The site on this Myxococcus Immunity protein 30 domain-containing protein poses a problem of mixed chemistry. A tyrosine and an isoleucine offer nonpolar surface on a helix, but they lie among acidic, basic and amide side chains, some on a neighbouring loop. A binder has to cover the nonpolar part while leaving those polar groups either paired or in water.

Target sequence: MELRRELEFYSKLSTPSDVEAFSRVLGRMASSKDRKYIPVMLSYLDDNTEHGDLMKEIIGMSESFGADDYVSTVVDMTGTLQDRAWDWLEIIHYRIFNSDELTTVYKDALAGHAEEAAVRGYLKEFLNGNPEKREHVEFVLAD

Starting minibinder, 66 residues: MEEKLTKEEEELFQRLYERNKNKLEEKGLSYDEIVNYLAEGAGDYFGYNDELYDKFAKAAEKKFDQ

A model of the two together, with the target as the first chain:
């Protein structure tokens, strides 16, 4: 799709105008309401970037989609994002677990998921680092 | 405007403070830089909110005065 190719074109973030253009394409993806763009946007999360504000924009634009679409995509990608986006995954999960609605959607999306064991392992690590979220994490992990 | 942190906000604040206090001291950051670092961290976890930012900044100021 054309937006996907535009985003990739600017993704080197070599100049301030590349950063601005990348941000504008994110906004167009979010405005489209097409859920296929959520995994595209999240795939650019990176703990080692100088452009942390842009990473926060990726998260915010992804969150602007419907709860089922956003949360199911997070569950799908938690395994693949752990190595390059560990810190951003903590923020993503923390913000999901600020909401009882999103926490319930997460539990439903995780049940029977192909990568359920890997995601459950991640949530235990998340709980170790964020003990104040125990009630929400244990709700998701409970049968 | 509410000036007190909720229980969850307080736990996050304490964790951010403890994770970073030795690093902040070693780097020689100014008081204002440290306050902003802690308050900005709150925004990342609870979403940007000027009121929450101010609450965390005030909490950080109190920790530094002790």
């Amino acid at each position: 799709m054309e937006l996907r190719r535009e985003l990739e074109f600017y993704s080197k973030l070599s100049t301030p105008s590349d950063v601005e253009a990348f941000s504008r394409v994110l906004g167009r993806m979010a405005s489209s309401k097409d859920r296929k763009y959520i995994p595209v946007m999240l795939s650019y999360l990176d703990d080692n970037t100088e452009h942390g504000d842009l990473m926060k924009e990726i998260i915010g634009m992804s969150e602007s989609f419907g709860a089922d679409d956003y949360v199911s995509t997070v569950v799908d990608m938690t395994g693949t994002l752990q190595d390059r986006a560990w810190d951003w995954l903590e923020i993503i999960h923390y913000r999901i677990f600020n909401s009882d609605e999103l926490t319930t959607v997460y539990k439903d999306a995780l049940a029977g998921h192909a990568e359920e064991a890997a995601v459950r392992g991640y949530l235990k690590e998340f709980l170790n680092g964020n003990p104040e979220k125990r009630e929400h994490v244990e709700f998701v992990l409970a049968d | 405007m509410e000036e007190k942190l909720t229980k969850e906000e307080e736990e996050l604040f304490q964790r951010l403070y403890e994770r970073n206090k030795n690093k902040l001291e070693e780097k020689g950051l100014s008081y204002d830089e440290i306050v902003n670092y802690l308050a900005e961290g709150a925004g990342d976890y609870f979403g940007y909110n000027d009121e929450l930012y101010d609450k965390f900044a005030k909490a950080a100021e109190k920790k530094f005065d002790q």

Every structure and every effect on binding described here is computed, and none is measured.

At the start, the binder's first helix makes mostly polar contacts: Glu8, Arg15 and Arg19 form salt bridges with the target's Lys133, Glu132 and Glu90, respectively. On its second helix, Asp44 pairs with target Lys56, Tyr45 lies against target Glu90, Ile91 and Tyr94, and Phe46 meets target Tyr94 and Asn98. Each variant is made from, and compared with, the best design so far, called the template.

With L12V, on the first helix, the modelled interface improves greatly. Binder Leu12 only grazes the target's Tyr94 and Glu132, whereas valine packs against the Tyr94 ring. The shorter, beta-branched side chain probably fits this space more comfortably. This variant becomes the template.

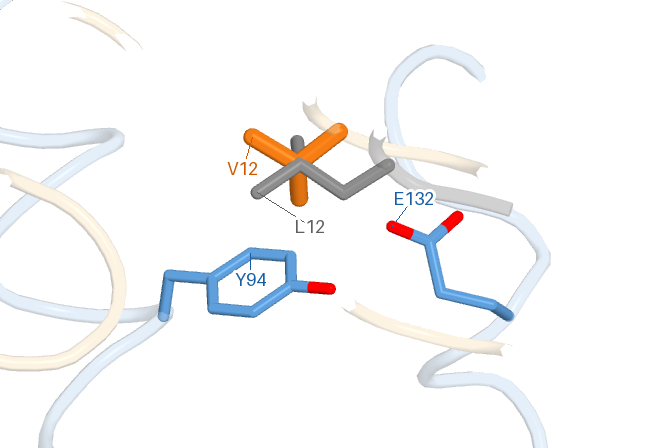
L12V beside target Tyr94 and Glu132, with the old side chain gray, the new one orange and target residues blue. In every panel, a dashed line is a polar contact in that particular model; the description keeps to bonds found in a majority of the models.

R15F ranks far lower. Binder Arg15 hydrogen-bonds to the target's Gly129 backbone and to Asn130, rests against that asparagine, and pairs with Glu132. With phenylalanine, the binder cannot be placed with confidence. A phenyl ring has neither charge nor hydrogen-bond donors, which likely costs the binder its hold on this loop.

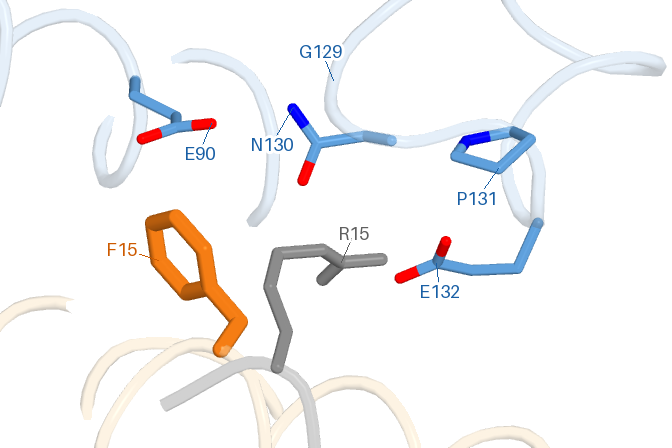
R15F with target Glu90 and the loop from Gly129 to Glu132.

V12Y is far inferior by the score. Valine's packing against target Tyr94 gives way to an uncertain binding mode. Taken with the leucine result, this suggests that binder position 12 has room only for a compact side chain, and valine stays.

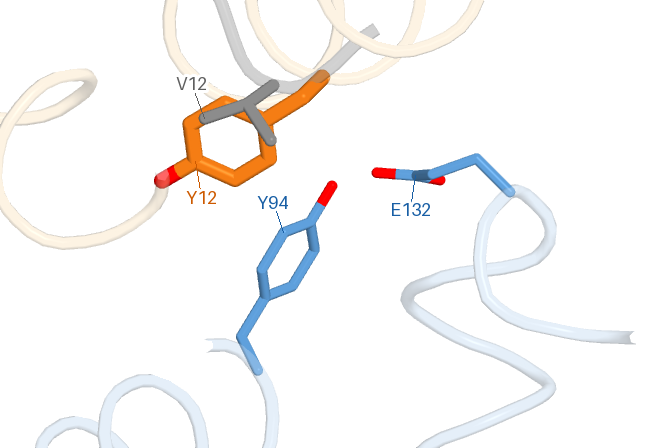
V12Y near target Tyr94 and Glu132.

Under E8Y/R19H/F46Y/Y48V, the modelled interface deteriorates sharply. In the template, binder Glu8 and Arg19 form salt bridges with target Lys133 and Glu90, while binder Phe46 and the loop residue Tyr48 lean on target Tyr94 and Lys56. The variant has no dependable pose. Removing both charge pairs is a plausible cause, but the four edits cannot be separated.

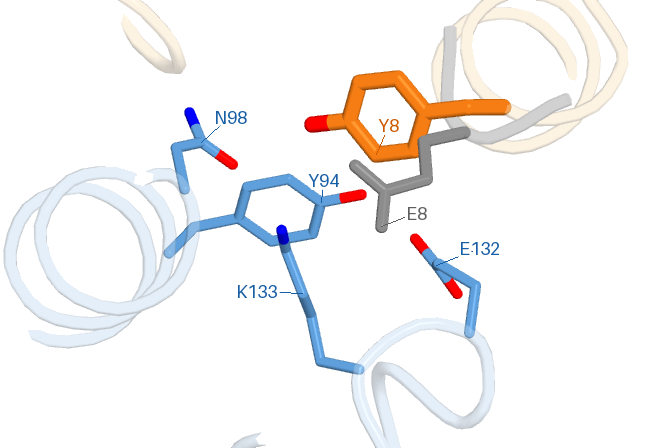
E8Y, overlaid on the template's pose, with target Tyr94, Asn98, Glu132 and Lys133.

E11I ranks about level with the template. Binder Glu11, on the first helix, touches target Glu132, putting two negative charges close together. Isoleucine keeps the contact without the charge, so the repulsion apparently costs little. The edit is not kept.

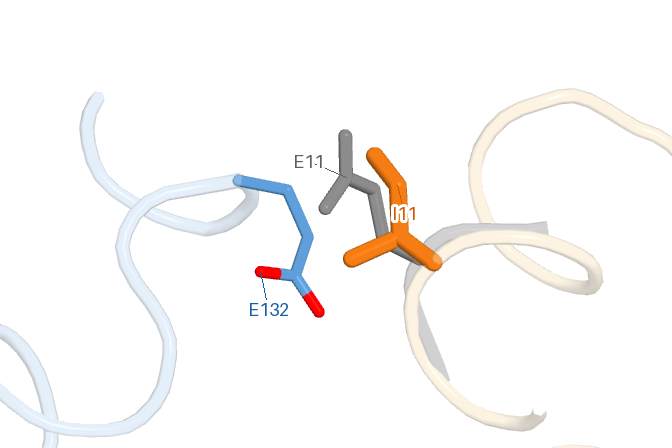
E11I next to target Glu132.

E11Y leaves the modelled interface essentially unchanged in rank. Tyrosine touches target Glu132, as glutamate does, and also reaches Pro131. Extra contact here seems to add little, and the template retains Glu11.

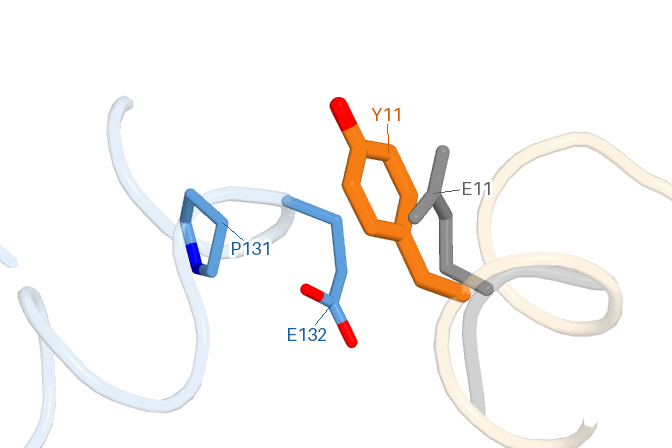
E11Y with target Pro131 and Glu132.

The charge reversal E8K ranks far lower. Binder Glu8 lies against target Glu132 and Lys133 and forms a salt bridge with the latter; with lysine, no reliable complex emerges. The likely reason is that an attraction to Lys133 becomes a repulsion.

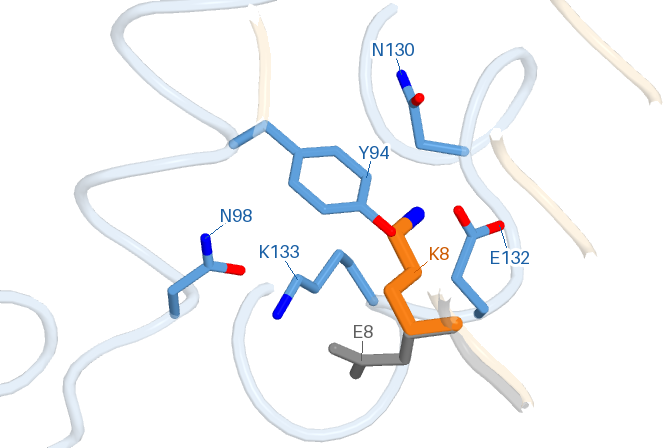
E8K, overlaid on the template's pose, near target Asn130, Glu132 and Lys133.

E11Y/R19N/Y45N/Y48L is much inferior by the score. Binder Tyr45 hydrogen-bonds to target Glu90, packs across Glu90, Ile91 and Tyr94, and makes a backbone hydrogen bond to Asn98. Asparagine is too small to cover that surface, which may be why the variant's placement is unresolved. However, the binder's Arg19 salt bridge and Tyr48 packing are disturbed too, and only E11Y is known to be neutral alone.

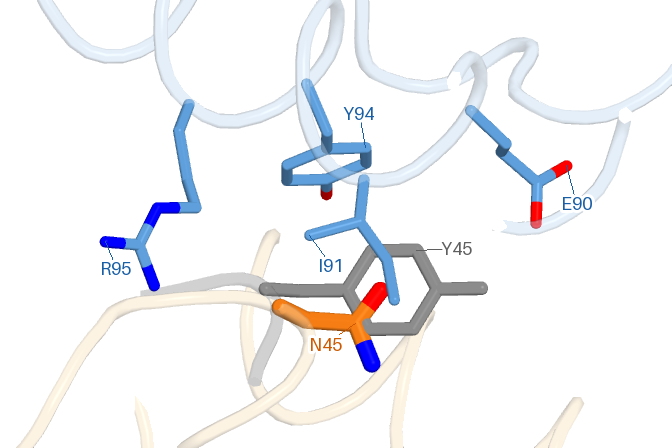
Y45N, overlaid on the template's pose, with target Glu90, Ile91, Tyr94 and Arg95.

The modelled interface deteriorates severely with E11D/R15Y/E40R/G47A, and the prediction settles on no clear pose. An aromatic ring again replaces binder Arg15 and its polar bonds to the target loop, which could suffice given R15F. Binder Glu40 and Gly47 only brush target Lys56 and Arg95, respectively, though their replacements, or E11D, may also contribute.

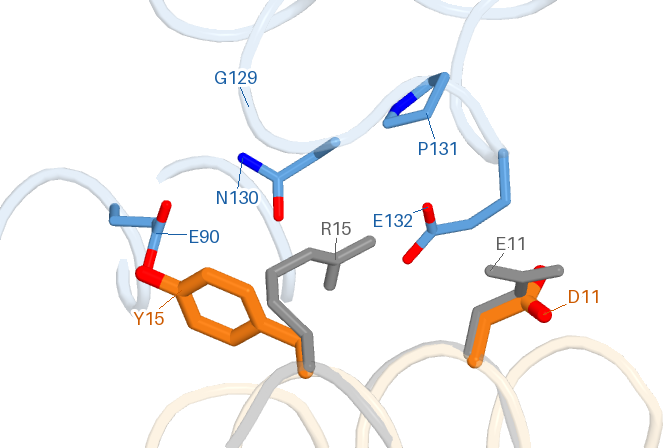
R15Y/E11D, overlaid on the template's pose, with target Glu90 and Gly129 through Glu132.

E40Y, on the second helix, is neither superior nor inferior by the score. Glutamate and tyrosine both make only glancing contact with target Lys56, so the ring appears to find nothing useful to cover. The template stands.

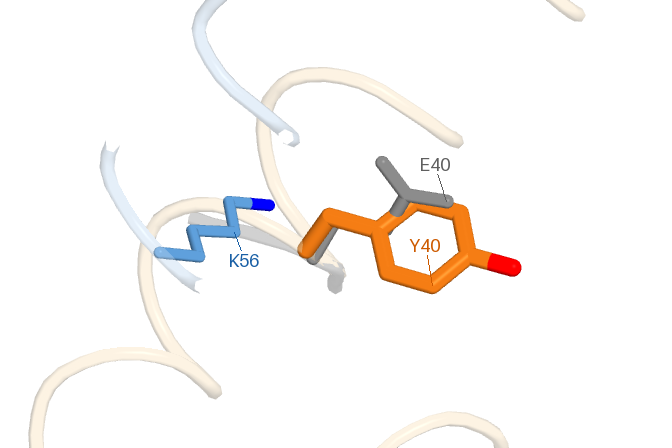
E40Y beside target Lys56.

G43L ranks higher and is carried forward. Neither glycine nor leucine at this second-helix position holds a persistent contact with the target, so its own contacts do not explain the gain. Leucine favors helices much more than glycine does, and may steady the segment bearing binder Asp44, Tyr45 and Phe46.

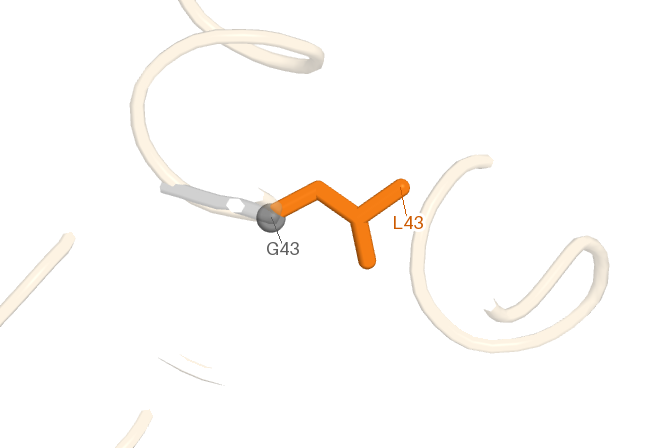
G43L, with no target residue close enough to be drawn.

E8L/E11R/D44N/Y45L ranks far below the new template and yields no trustworthy pose. The edits remove the charges that binder Glu8 and Asp44 offer to target Lys133 and Lys56, along with the ring and hydroxyl of binder Tyr45. They also reverse the charge beside target Glu132. Any of these could matter, and their shares are unknown.

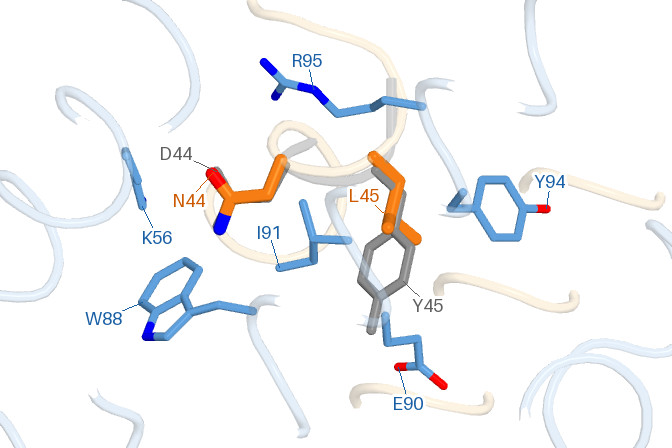
Y45L/D44N, overlaid on the template's pose, with target Lys56, Glu90, Ile91, Tyr94 and Arg95.

E8Y on its own is inferior by the score. Tyrosine preserves glutamate's packing against target Glu132 but loses the salt bridge to Lys133. The setback is smaller than with E8K, consistent with a preference for negative charge at binder position 8, where neutral is worse and positive worse still.

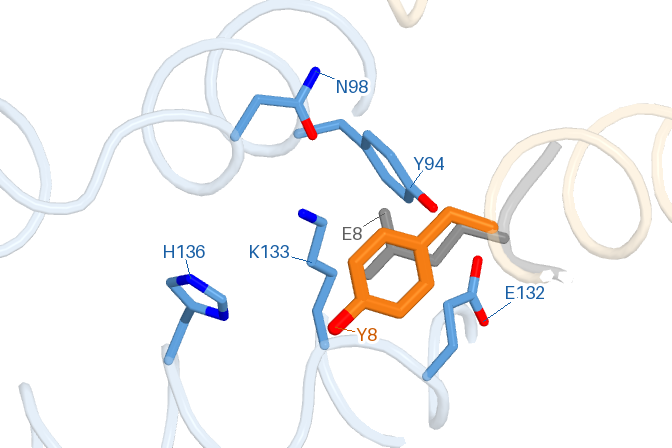
E8Y among target Tyr94, Asn98, Glu132, Lys133 and His136.

With E11A/R19K/E40S/D44A, the modelled interface improves, and all four edits enter the template. Binder Ala11 scarcely reaches target Glu132, and Lys19 pairs with target Asp87 where arginine paired with Glu90. In the outgoing template, binder Glu40 bridges to target Lys56 but sits near the like-charged Asp53; Ser40 makes a backbone hydrogen bond with Lys56 instead. Binder Ala44 gives up aspartate's salt bridge, yet keeps the packing on target Lys56 and Ile91 and the backbone hydrogen bond to Arg95. Binder Glu8 also gains packing against target Lys133. Shedding carboxylates near target acids may outweigh the lost bridges, but no single edit can be credited.

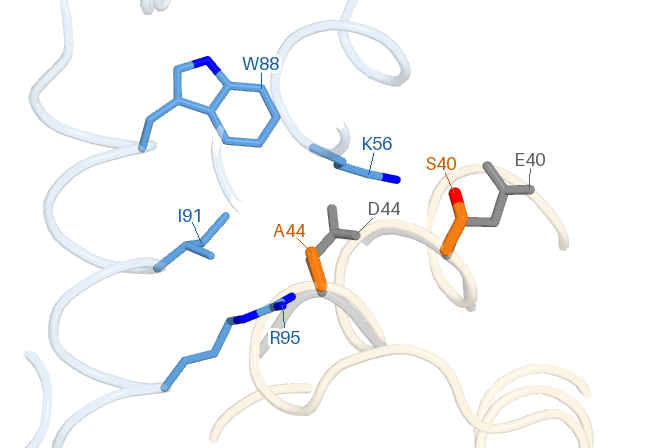
D44A/E40S with target Lys56, Trp88, Ile91 and Arg95.

E8D/A11N/K19H/Y45W ranks much lower. Binder Asp8 keeps the salt bridge to target Lys133 but no longer packs against it, and binder Asn11 remains marginal. His19 loses the pairing with target Asp87, while Trp45 covers the same target residues as tyrosine without the hydrogen bond to Glu90. Elsewhere, binder Arg15 loses its bond to target Gly129, and binder Ala44 its contact with target Ile91. These scattered losses suggest a shifted fit, perhaps from the bulkier indole, though that edit is not isolated.

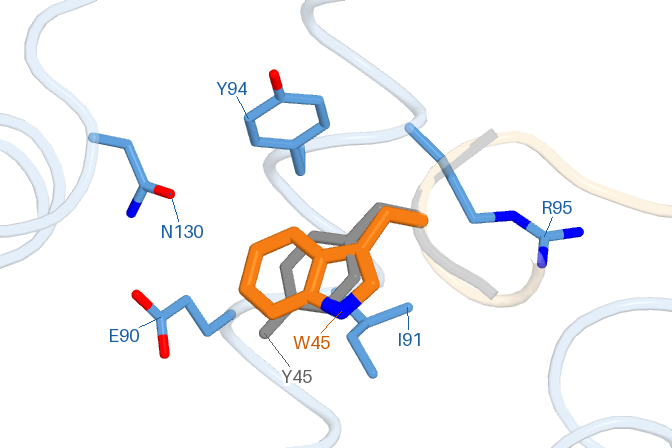
Y45W with target Glu90, Ile91, Tyr94, Arg95 and Asn130.

L52Y, on the binder's third helix, makes the modelled interface deteriorate greatly. Neither residue engages the target consistently, so contacts offer no explanation. The larger, more polar tyrosine might upset the binder's own helix packing.

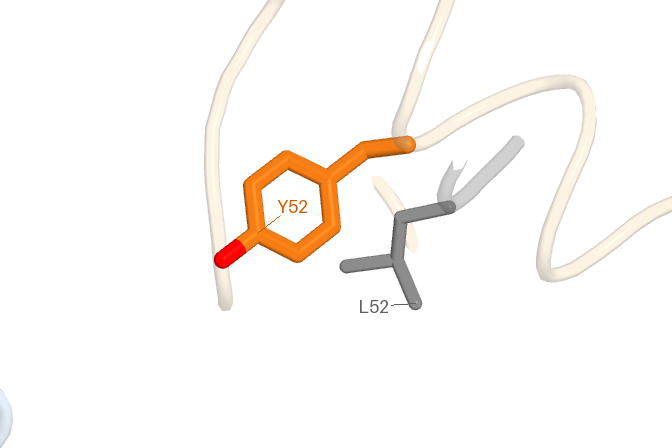
L52Y, with no target residue near enough to show.

L29Y, in a binder loop, ranks about the same and is not adopted. Leucine and tyrosine both lack a lasting target contact, and this position presumably has room for either.

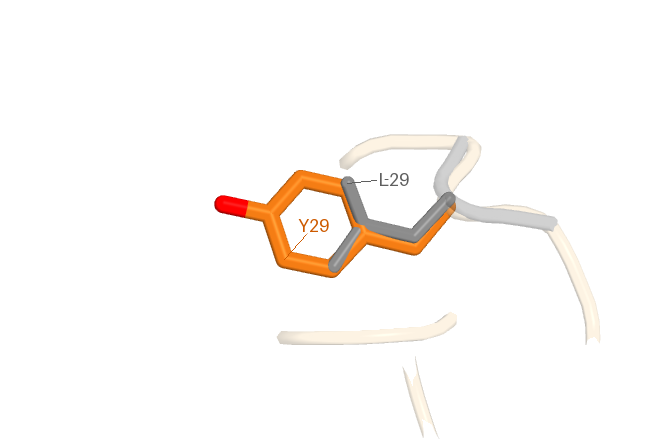
L29Y, with no target residue within drawing distance.

The best design carries E11A/L12V/R19K/E40S/G43L/D44A. It ranks far higher than the start, and its interface is predicted with confidence.

Final sequence: MEEKLTKEEEAVFQRLYEKNKNKLEEKGLSYDEIVNYLASGALAYFGYNDELYDKFAKAAEKKFDQ

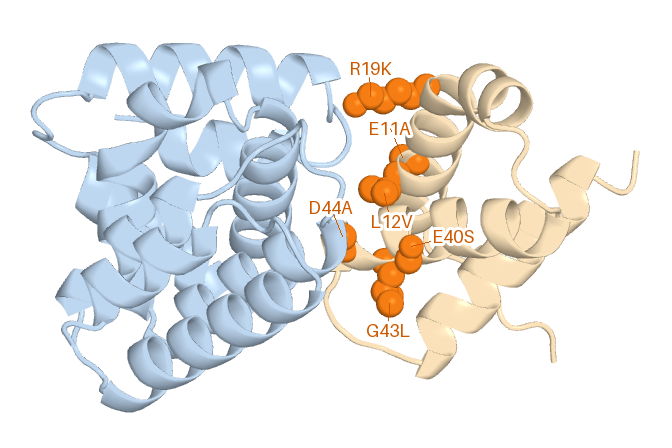
The whole final complex, with the target pale blue, the binder pale orange and side chains that differ from the start as orange spheres.

The predictions favor a binder that meets the target's loop with complementary charges: glutamate at binder position 8 for Lys133, and arginine at 15 for Gly129, Asn130 and Glu132. Against target Tyr94, they favor a compact valine at 12. Single edits support all three choices. Binder Tyr45 spans target Glu90, Ile91 and Tyr94, with binder Phe46 also on Tyr94; both look worth keeping, although they are changed only alongside other edits.

Leucine is favored over glycine at binder position 43, possibly for helix stability. Small, uncharged residues at 11, 40 and 44, with lysine at 19 facing target Asp87, are favored as a group. Added aromatic bulk at 11, 29 or 40 brings no predicted benefit. The changes to avoid for predicted binding are removing or reversing the charge at 8, putting a large side chain at 12, trading Arg15 for an aromatic ring, and replacing Leu52 with tyrosine, even though it makes no steady contact with the target.